# Reading a nanobody interface, side chain by side chain

The target is a DUF1488 family protein from Oricola.

Target sequence: MALKFLDDMSYFDHRRQQMRFVAHDGSKAVSFRIELDAFYSPGIEDSGGETDYLGAFYQNLDAIHAAAQAAYQKGGRSSYFLSNEDLRS

Starting nanobody, numbered sequentially along the chain: QVQLQESGGGLVQPGGSLRLSCAASGSITSLDVVGWYRQAPGKQREPVAISTARRPANYAEPVKGRFTISRDNAQNKVYLQMNSLKPEDTAVYYCWLYESRRTPNSWGQGTQVTVSS

Folding the sequences together gives this model.
Amino acid sequence: MALKFLDDMSYFDHRRQQMRFVAHDGSKAVSFRIELDAFYSPGIEDSGGETDYLGAFYQNLDAIHAAAQAAYQKGGRSSYFLSNEDLRS
Amino acid sequence: QVQLQESGGGLVQPGGSLRLSCAASGSITSLDVVGWYRQAPGKQREPVAISTARRPANYAEPVKGRFTISRDNAQNKVYLQMNSLKPEDTAVYYCWLYESRRTPNSWGQGTQVTVSS
């Protein structure tokens, strides 16, 4: 049941304001979406754009992967949505 | 953990160019994410360019069209070509690597870029 994440396939969905990323459980593909607000805190300004979001995503990726793994173990689905609450500690 | 070492910084006049190089002590693969960050005096470190193998590189708005990130996985190097440099580009530039199979978030020691007349 351990997910193998494909970090080079991650991208930011501007319309939904979410990062998308993918993992595999053996041959089974599992997709994830995570709200920008779950891992990115804008500074003094609404800074930057996609480069800042990608930077924050990768800086928090250990926590994001842990939350994704925990969600997957509960449901065994092929698609998940993660929020602030999923990353809480 | 991969060790990263930047070089190529220095003093340059406005409008000039520099090419930063980052040597990695371990293999860089097509699955790794690489990038350049910078930190100006009194400011937070900010991403400048991030490259993944499967999508076009991402650039911070102030550097779009002027900076180009590239990599040579065979030589374990990452580059940042900086053209049309401006005084506001003055910062310490850090090479960054995310390596999914090892300790993630490897950082270089930084190389100073100063753009001044």
């Amino acid at each position: 049941m351990a997910l193998k994440f494909l970090d080079d396939m991650s991208y930011f969905d501007h319309r939904r304001q979410q990062m998308r990323f993918v993992a595999h459980d053996g041959s089974k593909a599992v997709s994830f979406r995570i709200e920008l607000d779950a891992f990115y805190s804008p500074g003094i300004e609404d800074s930057g754009g996609e480069t800042d979001y990608l930077g924050a995503f990768y800086q928090n990726l250990d926590a994001i992967h842990a939350a994704a793994q925990a969600a997957y173990q509960k449901g065994g689905r092929s698609s998940y949505f993660l929020s602030n609450e999923d990353l809480r500690s | 953990q991969v060790q990263l070492q930047e070089s190529g910084g220095g003093l340059v006049q406005p409008g000039g160019s520099l090419r930063l190089s980052c040597a990695a002590s371990g293999s860089i693969t097509s699955l790794d994410v690489v990038g350049w960050y910078r930190q100006a005096p009194g400011k937070q470190r900010e991403p400048v360019a991030i490259s993944t193998a499967r999508r076009p590189a991402n650039y911070a708005e102030p550097v779009k069209g002027r900076f180009t990130i590239s990599r040579d996985n065979a030589q374990n190097k990452v580059y940042l070509q900086m053209n049309s440099l401006k005084p506001e580009d003055t910062a310490v530039y850090y090479c960054w690597l995310y390596e999914s199979r090892r300790t993630p978030n490897s950082w270089g020691q930084g190389t100073q870029v100063t753009v001044s007349s």

The structures and binding effects described here may be plausible, but all are computed and none is measured.

## CDR2 and its neighbors

The replacement A53P in the binder's CDR2 is predicted to stabilize the complex. Alanine makes no consistent contact here, whereas proline rests against target D8. The pose shifts, and binder R54 stops packing on target D8 and M9. Proline restricts the backbone, so it may help by shaping the loop as well as by touching the target. This mutant becomes the parent sequence, the best design so far, on which the next is built.

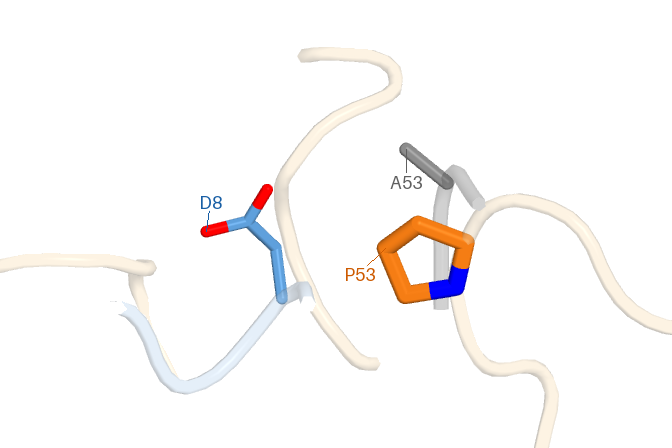
A53P beside target D8, with the old side chain in gray, the new one in orange and the target in blue. Dashes in these pictures mark polar contacts in a single prediction; some don't hold up in repeat predictions, and the text doesn't count them.

I50F/Y98P/R101N/N105R scores below the parent sequence and is set aside. In a shifted pose, binder F50 extends isoleucine's contacts with target T51 and L54 to G55 and Y58. CDR3, however, gives up a good deal: P98 only grazes target D7, where tyrosine formed a hydrogen bond and also reached target Y58 and L61. Binder N101 trades a salt bridge with target D8 for a hydrogen bond to the Y58 backbone. These losses may outweigh the broader packing.

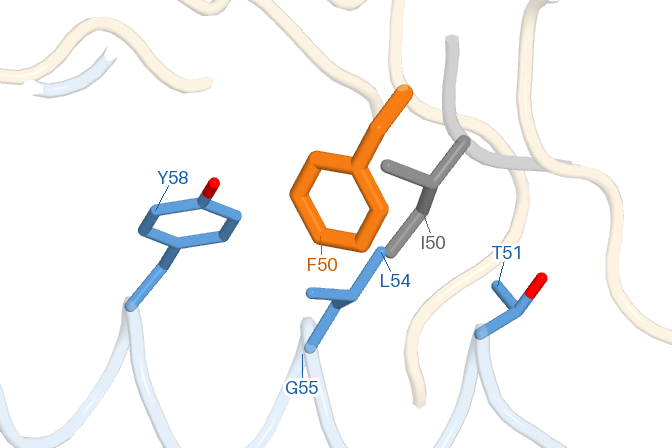
I50F with target T51, L54, G55 and Y58.

With N58A, predicted affinity rises, and the replacement is kept. The binder's asparagine lay against target E50, T51 and L54, with a backbone hydrogen bond to T51; alanine touches only E50. The reduced contact does not itself explain the gain, but the pose shifts, so perhaps a smaller side chain lets CDR2 settle more comfortably against this helix.

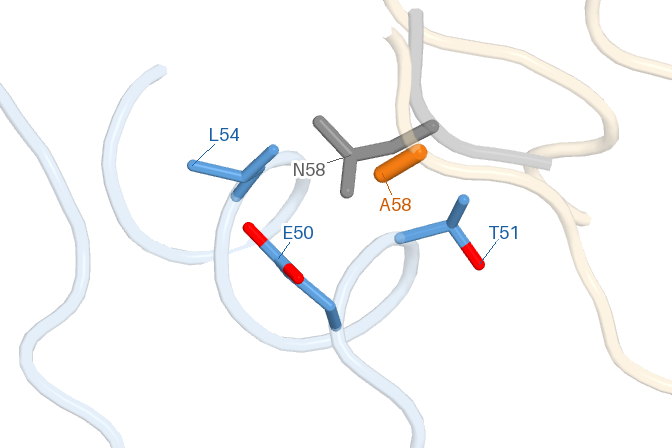
N58A with target E50, T51 and L54.

L31A/R54L/R55Q/T103G is predicted to be advantageous and becomes the parent sequence. Binder position 54 exchanges a salt bridge with target D8 for packing on M9 and Y11, whose greasy surfaces suit leucine. Binder Q55 retains arginine's contact with target Y11, and also packs on F12 and hydrogen-bonds to its backbone. An amide is a natural partner for the exposed backbone of a strand. Binder A31 touches target D8 as leucine did, and position 103 stays out of contact.

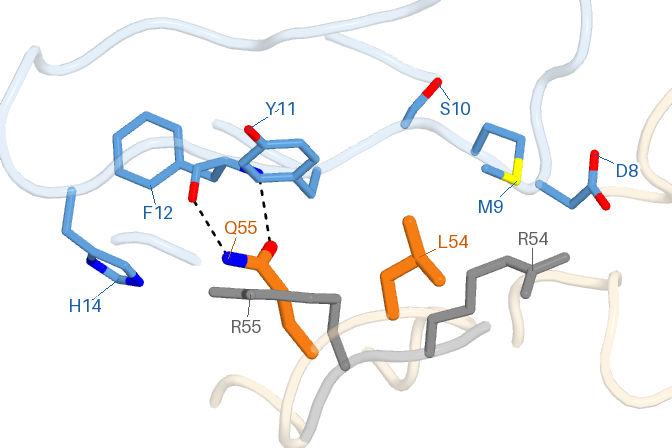
R54L and R55Q with target residues D8 through F12 and H14.

A57P/Y59S/P104S also scores above the parent sequence and is carried forward. Binder positions 57 and 104 have no lasting contact before or after, and position 59 merely brushes target T51. Elsewhere, binder N105 gains packing on target Q59, while binder R101 loses its salt bridge with target D8. The contacts offer little explanation; a change in preferred loop shape is one possibility.

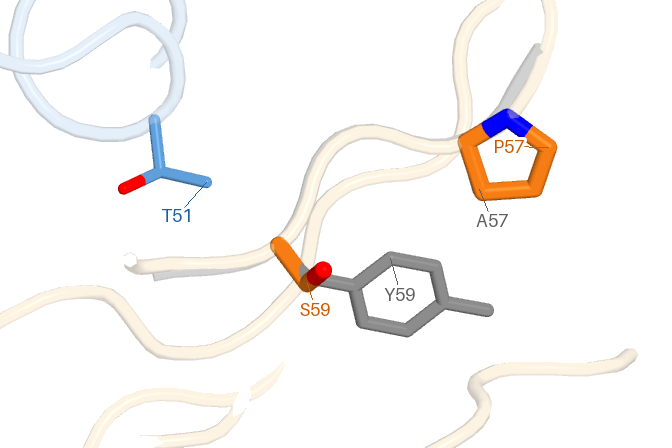
Y59S and A57P near target T51.

## CDR2 and CDR3 along the target's helical surface

For L54V/A58S/Y98R/S100I, predicted affinity falls sharply, so the parent sequence stands. The shorter binder V54 reaches target M9 but no longer Y11. Binder R98 forms a salt bridge with target D62 and still touches L61, but abandons tyrosine's contacts with D7 and Y58. Binder S58 gains hydrogen bonds to target T51, and binder I100 packs on target D7 and Y58. The new polar contacts apparently fail to compensate for what is lost, though no single replacement can be blamed.

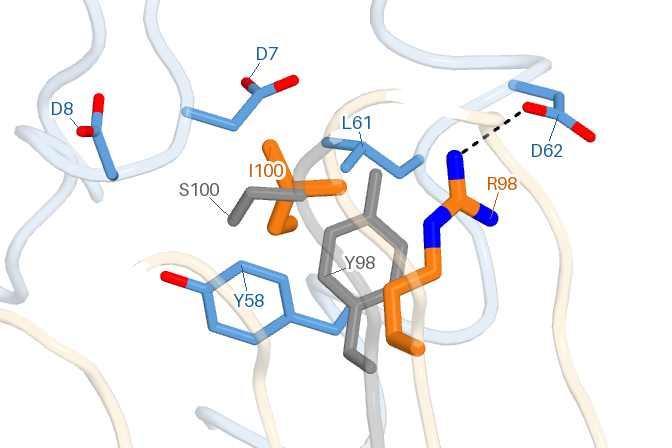
Y98R and S100I with target D7, D8, Y58, L61 and D62.

I50F/A58P/S59N is predicted to be severely damaging and is dropped. The mutant has no reliable modelled pose, so its contacts cannot be read. In the parent sequence, binder I50 and A58 lie against target E50, T51 and L54. A bulky ring and a backbone-restricting proline might disturb that fit.

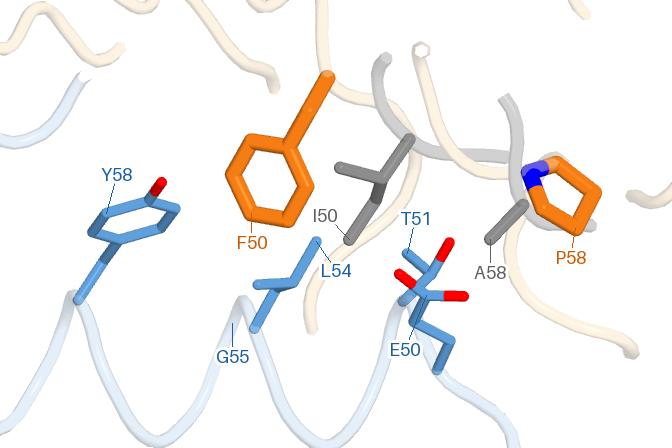
I50F and A58P with target E50, T51, L54, G55 and Y58.

On its own, N105R is predicted to destabilize the complex greatly. The binder's asparagine hydrogen-bonds to the backbone of target Y58 and packs on Q59. Arginine preserves that bond and adds a salt bridge with target D62, but the Q59 packing disappears, as does binder T52's contact with target L54. An exposed salt bridge competes with water and may be worth less than a snug fit. The parent sequence keeps N105.

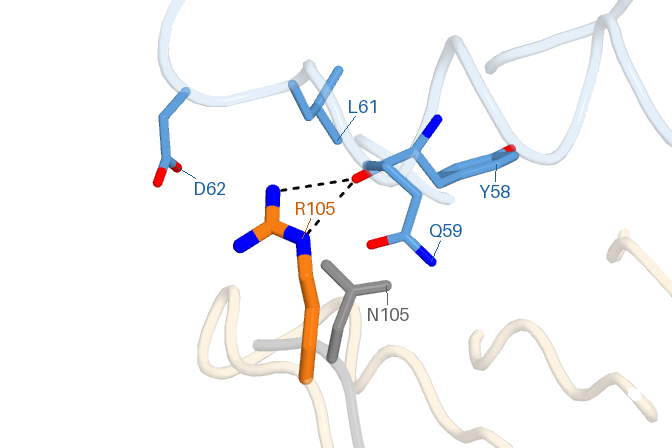
N105R with target Y58, Q59, L61 and D62.

T52V/P53V/S59G/Y98S scores far below the parent sequence and yields no trustworthy pose. It alters binder T52, which rested on target L54, and binder P53, which rested on target D8. It also removes the tyrosine that spanned target D7, Y58 and L61, a distance serine is unlikely to cover. Any of these could contribute, and none is retained.

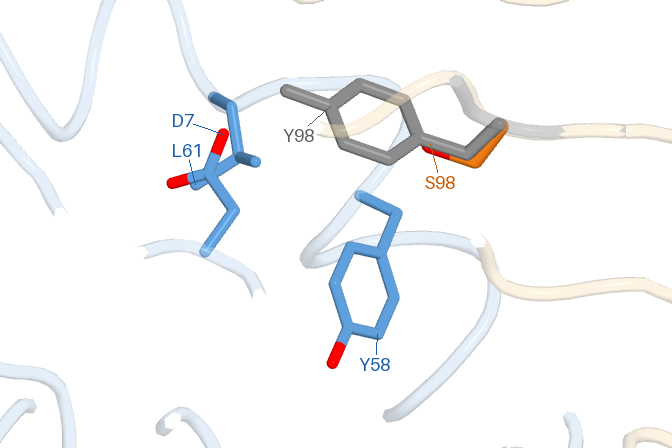
Y98S, with the mutant laid onto the parent sequence's pose, beside target D7, Y58 and L61.

## The target's strand at Y11 and F12

Q55R restores the starting residue, and predicted affinity drops steeply. Binder R55 touches target Y11 but loses both the packing on F12 and the hydrogen bond to its backbone. Neighboring binder L54 also lets go of target Y11. This single replacement suggests that glutamine contributed to the earlier gain from L31A/R54L/R55Q/T103G, and Q55 stays.

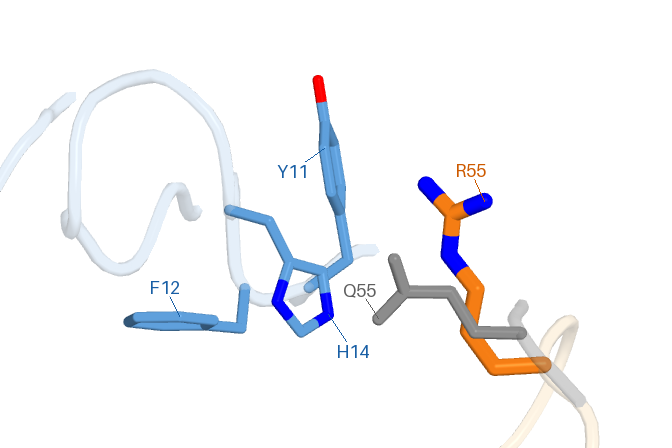
Q55R with target Y11, F12 and H14.

Q55W is likewise predicted to be highly damaging. Tryptophan packs on target M9 and Y11 and hydrogen-bonds to the S10 backbone, but it too misses F12. Other contacts weaken: binder A31, L54 and Y98 stop packing on target D8, Y11 and D7, respectively. Taken with arginine, this suggests that glutamine's size and amide geometry matter more than extra surface. The parent sequence is unchanged.

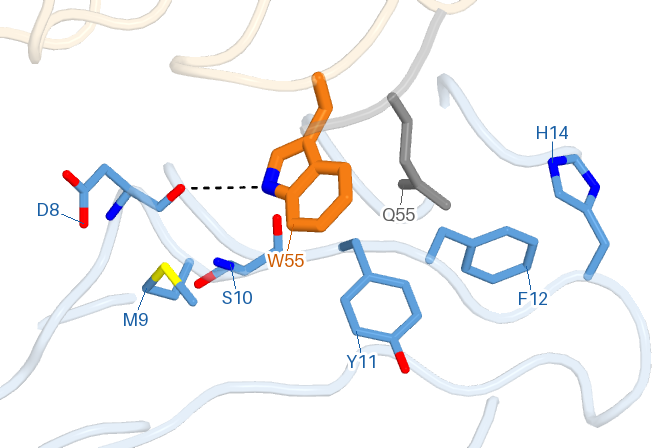
Q55W with target residues D8 through F12 and H14.

## Packing across the binding face

A31Y/I50L/L54I/W96Y is predicted to destabilize the complex substantially and is not adopted. Binder Y31 loses alanine's contact with target D8, and binder Y96 keeps target Y58 but not Q59. Binder I54 preserves its partners, while L50 adds target G55. The pose shifts: framework Y37 trades its hydrogen bond to target Q59 for one to the G55 backbone, and framework P47 leaves target T51. Mostly conservative replacements thus seem able, together, to unsettle the wider interface.

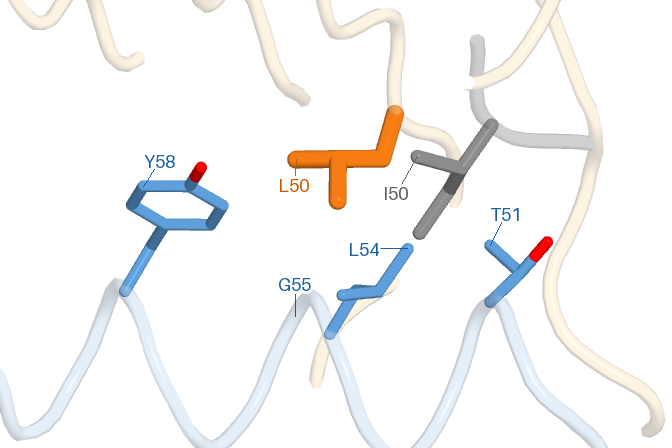
I50L with target T51, L54, G55 and Y58.

T29S/Q55R/A58V/E99I falls far below the parent sequence in predicted affinity and is discarded. Binder positions 29 and 99 remain out of contact, and V58 adds target T51 to E50. Binder R55 again loses target F12, while binder W96 and N105 no longer pack on target Q59. Since Q55R alone carries a large predicted penalty, this mutant says little about its other replacements.

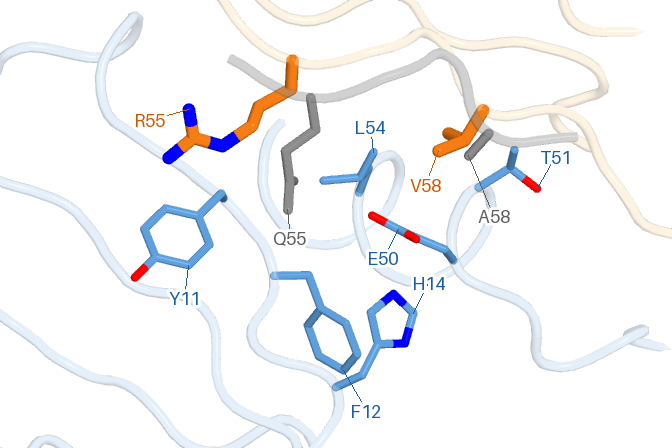
A58V and Q55R with target Y11, F12, H14, E50, T51 and L54.

N105Y scores well below the parent sequence, a large drop, and is rejected. The binder's tyrosine packs on target Y58 and Q59, and its hydrogen bond goes to the backbone of Q59 instead of Y58. Binder W96 loses target Q59 and, as with N105R, binder T52 loses target L54. A larger residue here may make contacts of its own at the expense of others.

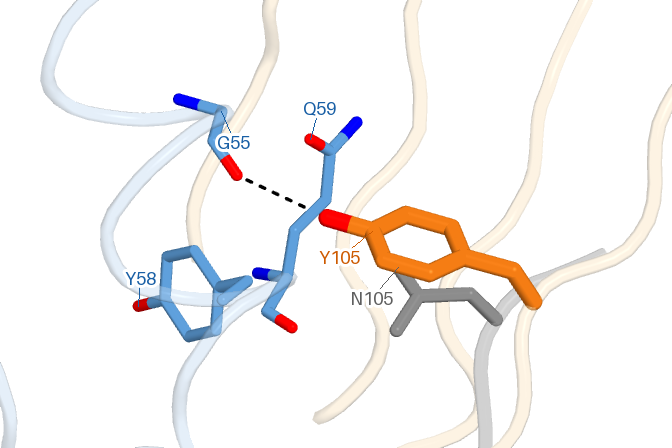
N105Y with target G55, Y58 and Q59.

## Around target T51 and the adjoining loop

I50L/T52N/A58S/S59E is predicted to be very damaging, leaving the parent sequence in place. Binder L50 keeps isoleucine's partners, while binder N52 replaces packing on target L54 with hydrogen bonds to target Y58 and the S10 backbone. Binder S58, E59 and A60 all hydrogen-bond to target T51. Meanwhile binder Q55 loses target F12 and binder L54 loses target Y11. The lost grip on the strand, also seen with Q55R and Q55W, is a plausible cause.

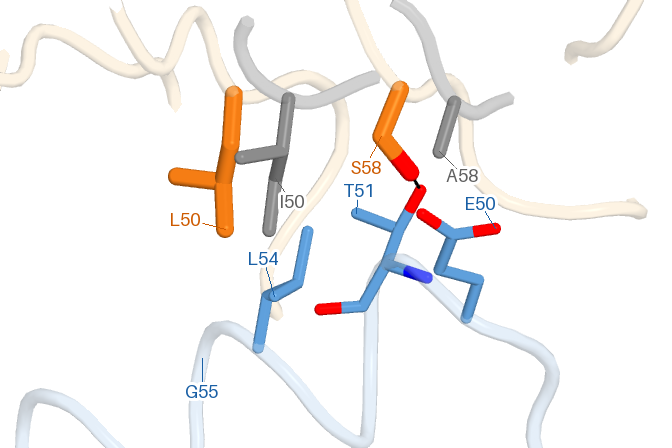
A58S and I50L with target E50, T51, L54 and G55.

A58T is predicted to be tolerated, scoring about level with the parent sequence, which retains alanine. The binder's threonine still touches target E50 and adds a hydrogen bond to T51, as do the backbones of binder S59 and A60. In exchange, binder N105 loses its hold on target Y58 and Q59, and binder W96 leaves target Q59. Gains and losses may cancel. Position 58 can therefore accept a small polar residue without a predicted penalty.

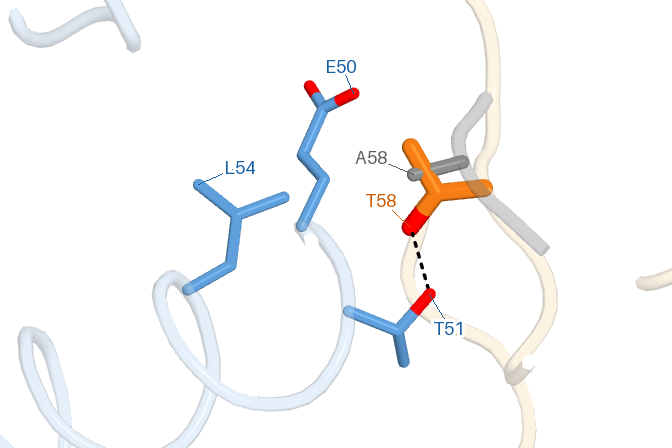
A58T with target E50, T51 and L54.

With I50V/L54I/S100G, predicted affinity falls a long way, and the mutant is dropped. Binder V50 still packs on target T51 and L54, and binder I54 on target M9 and Y11. Binder position 100 makes only glancing contact either way. The contacts do not account for so large a change; looser packing or a more flexible CDR3 is possible.

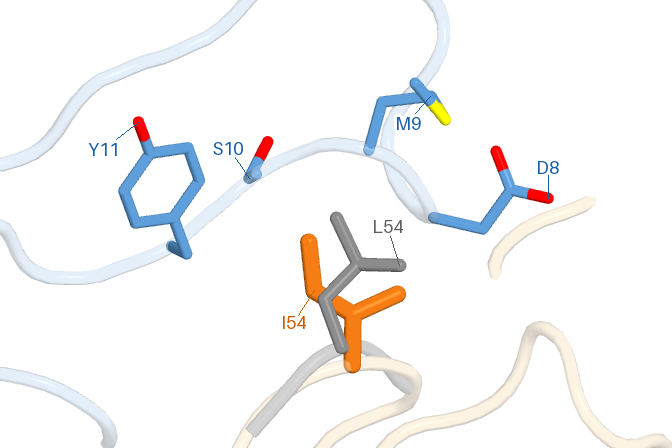
L54I with target D8, M9, S10 and Y11.

V33I/L54Y/S59G/N105G is predicted to destabilize the complex severely and is not kept. The nanobody adopts a different pose. Binder Y54 lies on target Q59 instead of M9 and Y11, while the backbone of binder G105 bonds to target T51 and D52 instead of Y58. Binder I33 adds target Q59, and G59 makes no stable contact. These contacts describe another way of docking, so they reveal little about each replacement in the original site.

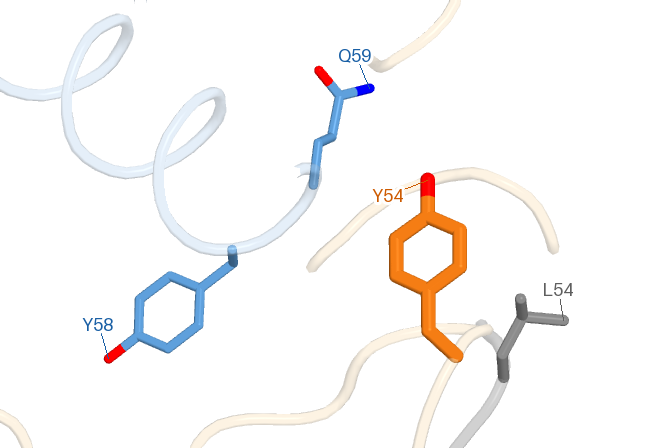
L54Y, with the parent sequence laid onto the mutant's pose, beside target Y58 and Q59.

A58N/Y98I/S100V/N105R scores far below the parent sequence, and no dependable pose emerges. It reverses the favorable N58A, includes N105R, already predicted to be damaging alone, and removes the ring and hydroxyl with which binder Y98 engaged target D7, Y58 and L61. Their separate shares are unknown, and the parent sequence remains.

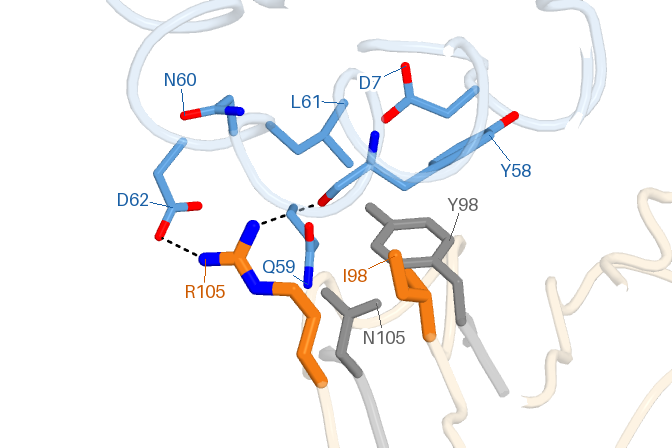
Y98I and N105R with target D7 and residues Y58 through D62.

## What the predictions favor

The best design is the mutant obtained with A57P/Y59S/P104S, which also carries A53P, N58A and L31A/R54L/R55Q/T103G. It scores far above the starting nanobody, and its interface is modelled with confidence.

Final sequence: QVQLQESGGGLVQPGGSLRLSCAASGSITSADVVGWYRQAPGKQREPVAISTPLQPPASAEPVKGRFTISRDNAQNKVYLQMNSLKPEDTAVYYCWLYESRRGSNSWGQGTQVTVSS

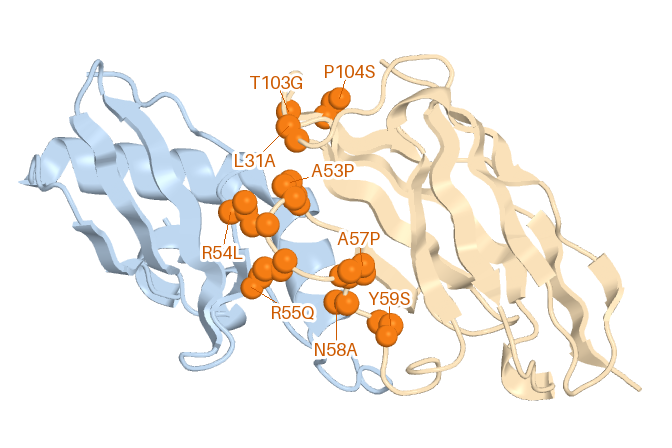
The whole final complex, with the target in pale blue, the binder in pale orange and side chains that differ from the start as orange spheres.

At the target's loop and strand, the predictions favor binder P53 against D8, a leucine at binder position 54 against M9 and Y11, and binder Q55 reaching F12 and its backbone. The evidence for P53 and Q55 comes from single replacements; leucine is supported only in combinations.

Along the target's helical surface, they favor a small residue at binder position 58, alanine or threonine, and the compact amide of binder N105 beside target Y58 and Q59. Binder V33, W96 and Y98 supply nonpolar and aromatic packing around target Y58, with Y98 also bonding to target D7. Binder Y37, P47, I50 and T52 complete the face. Every mutant altering I50 or Y98 scores lower, although neither is changed alone.

The predictions argue against arginine or tryptophan at binder position 55, arginine or tyrosine at 105, and asparagine at 58. Although this site is rich in acidic residues, an added salt bridge or hydrogen bond is no guarantee of higher predicted affinity. The favored side chains are those that fit while letting the binder hold the strand and the helical surface together.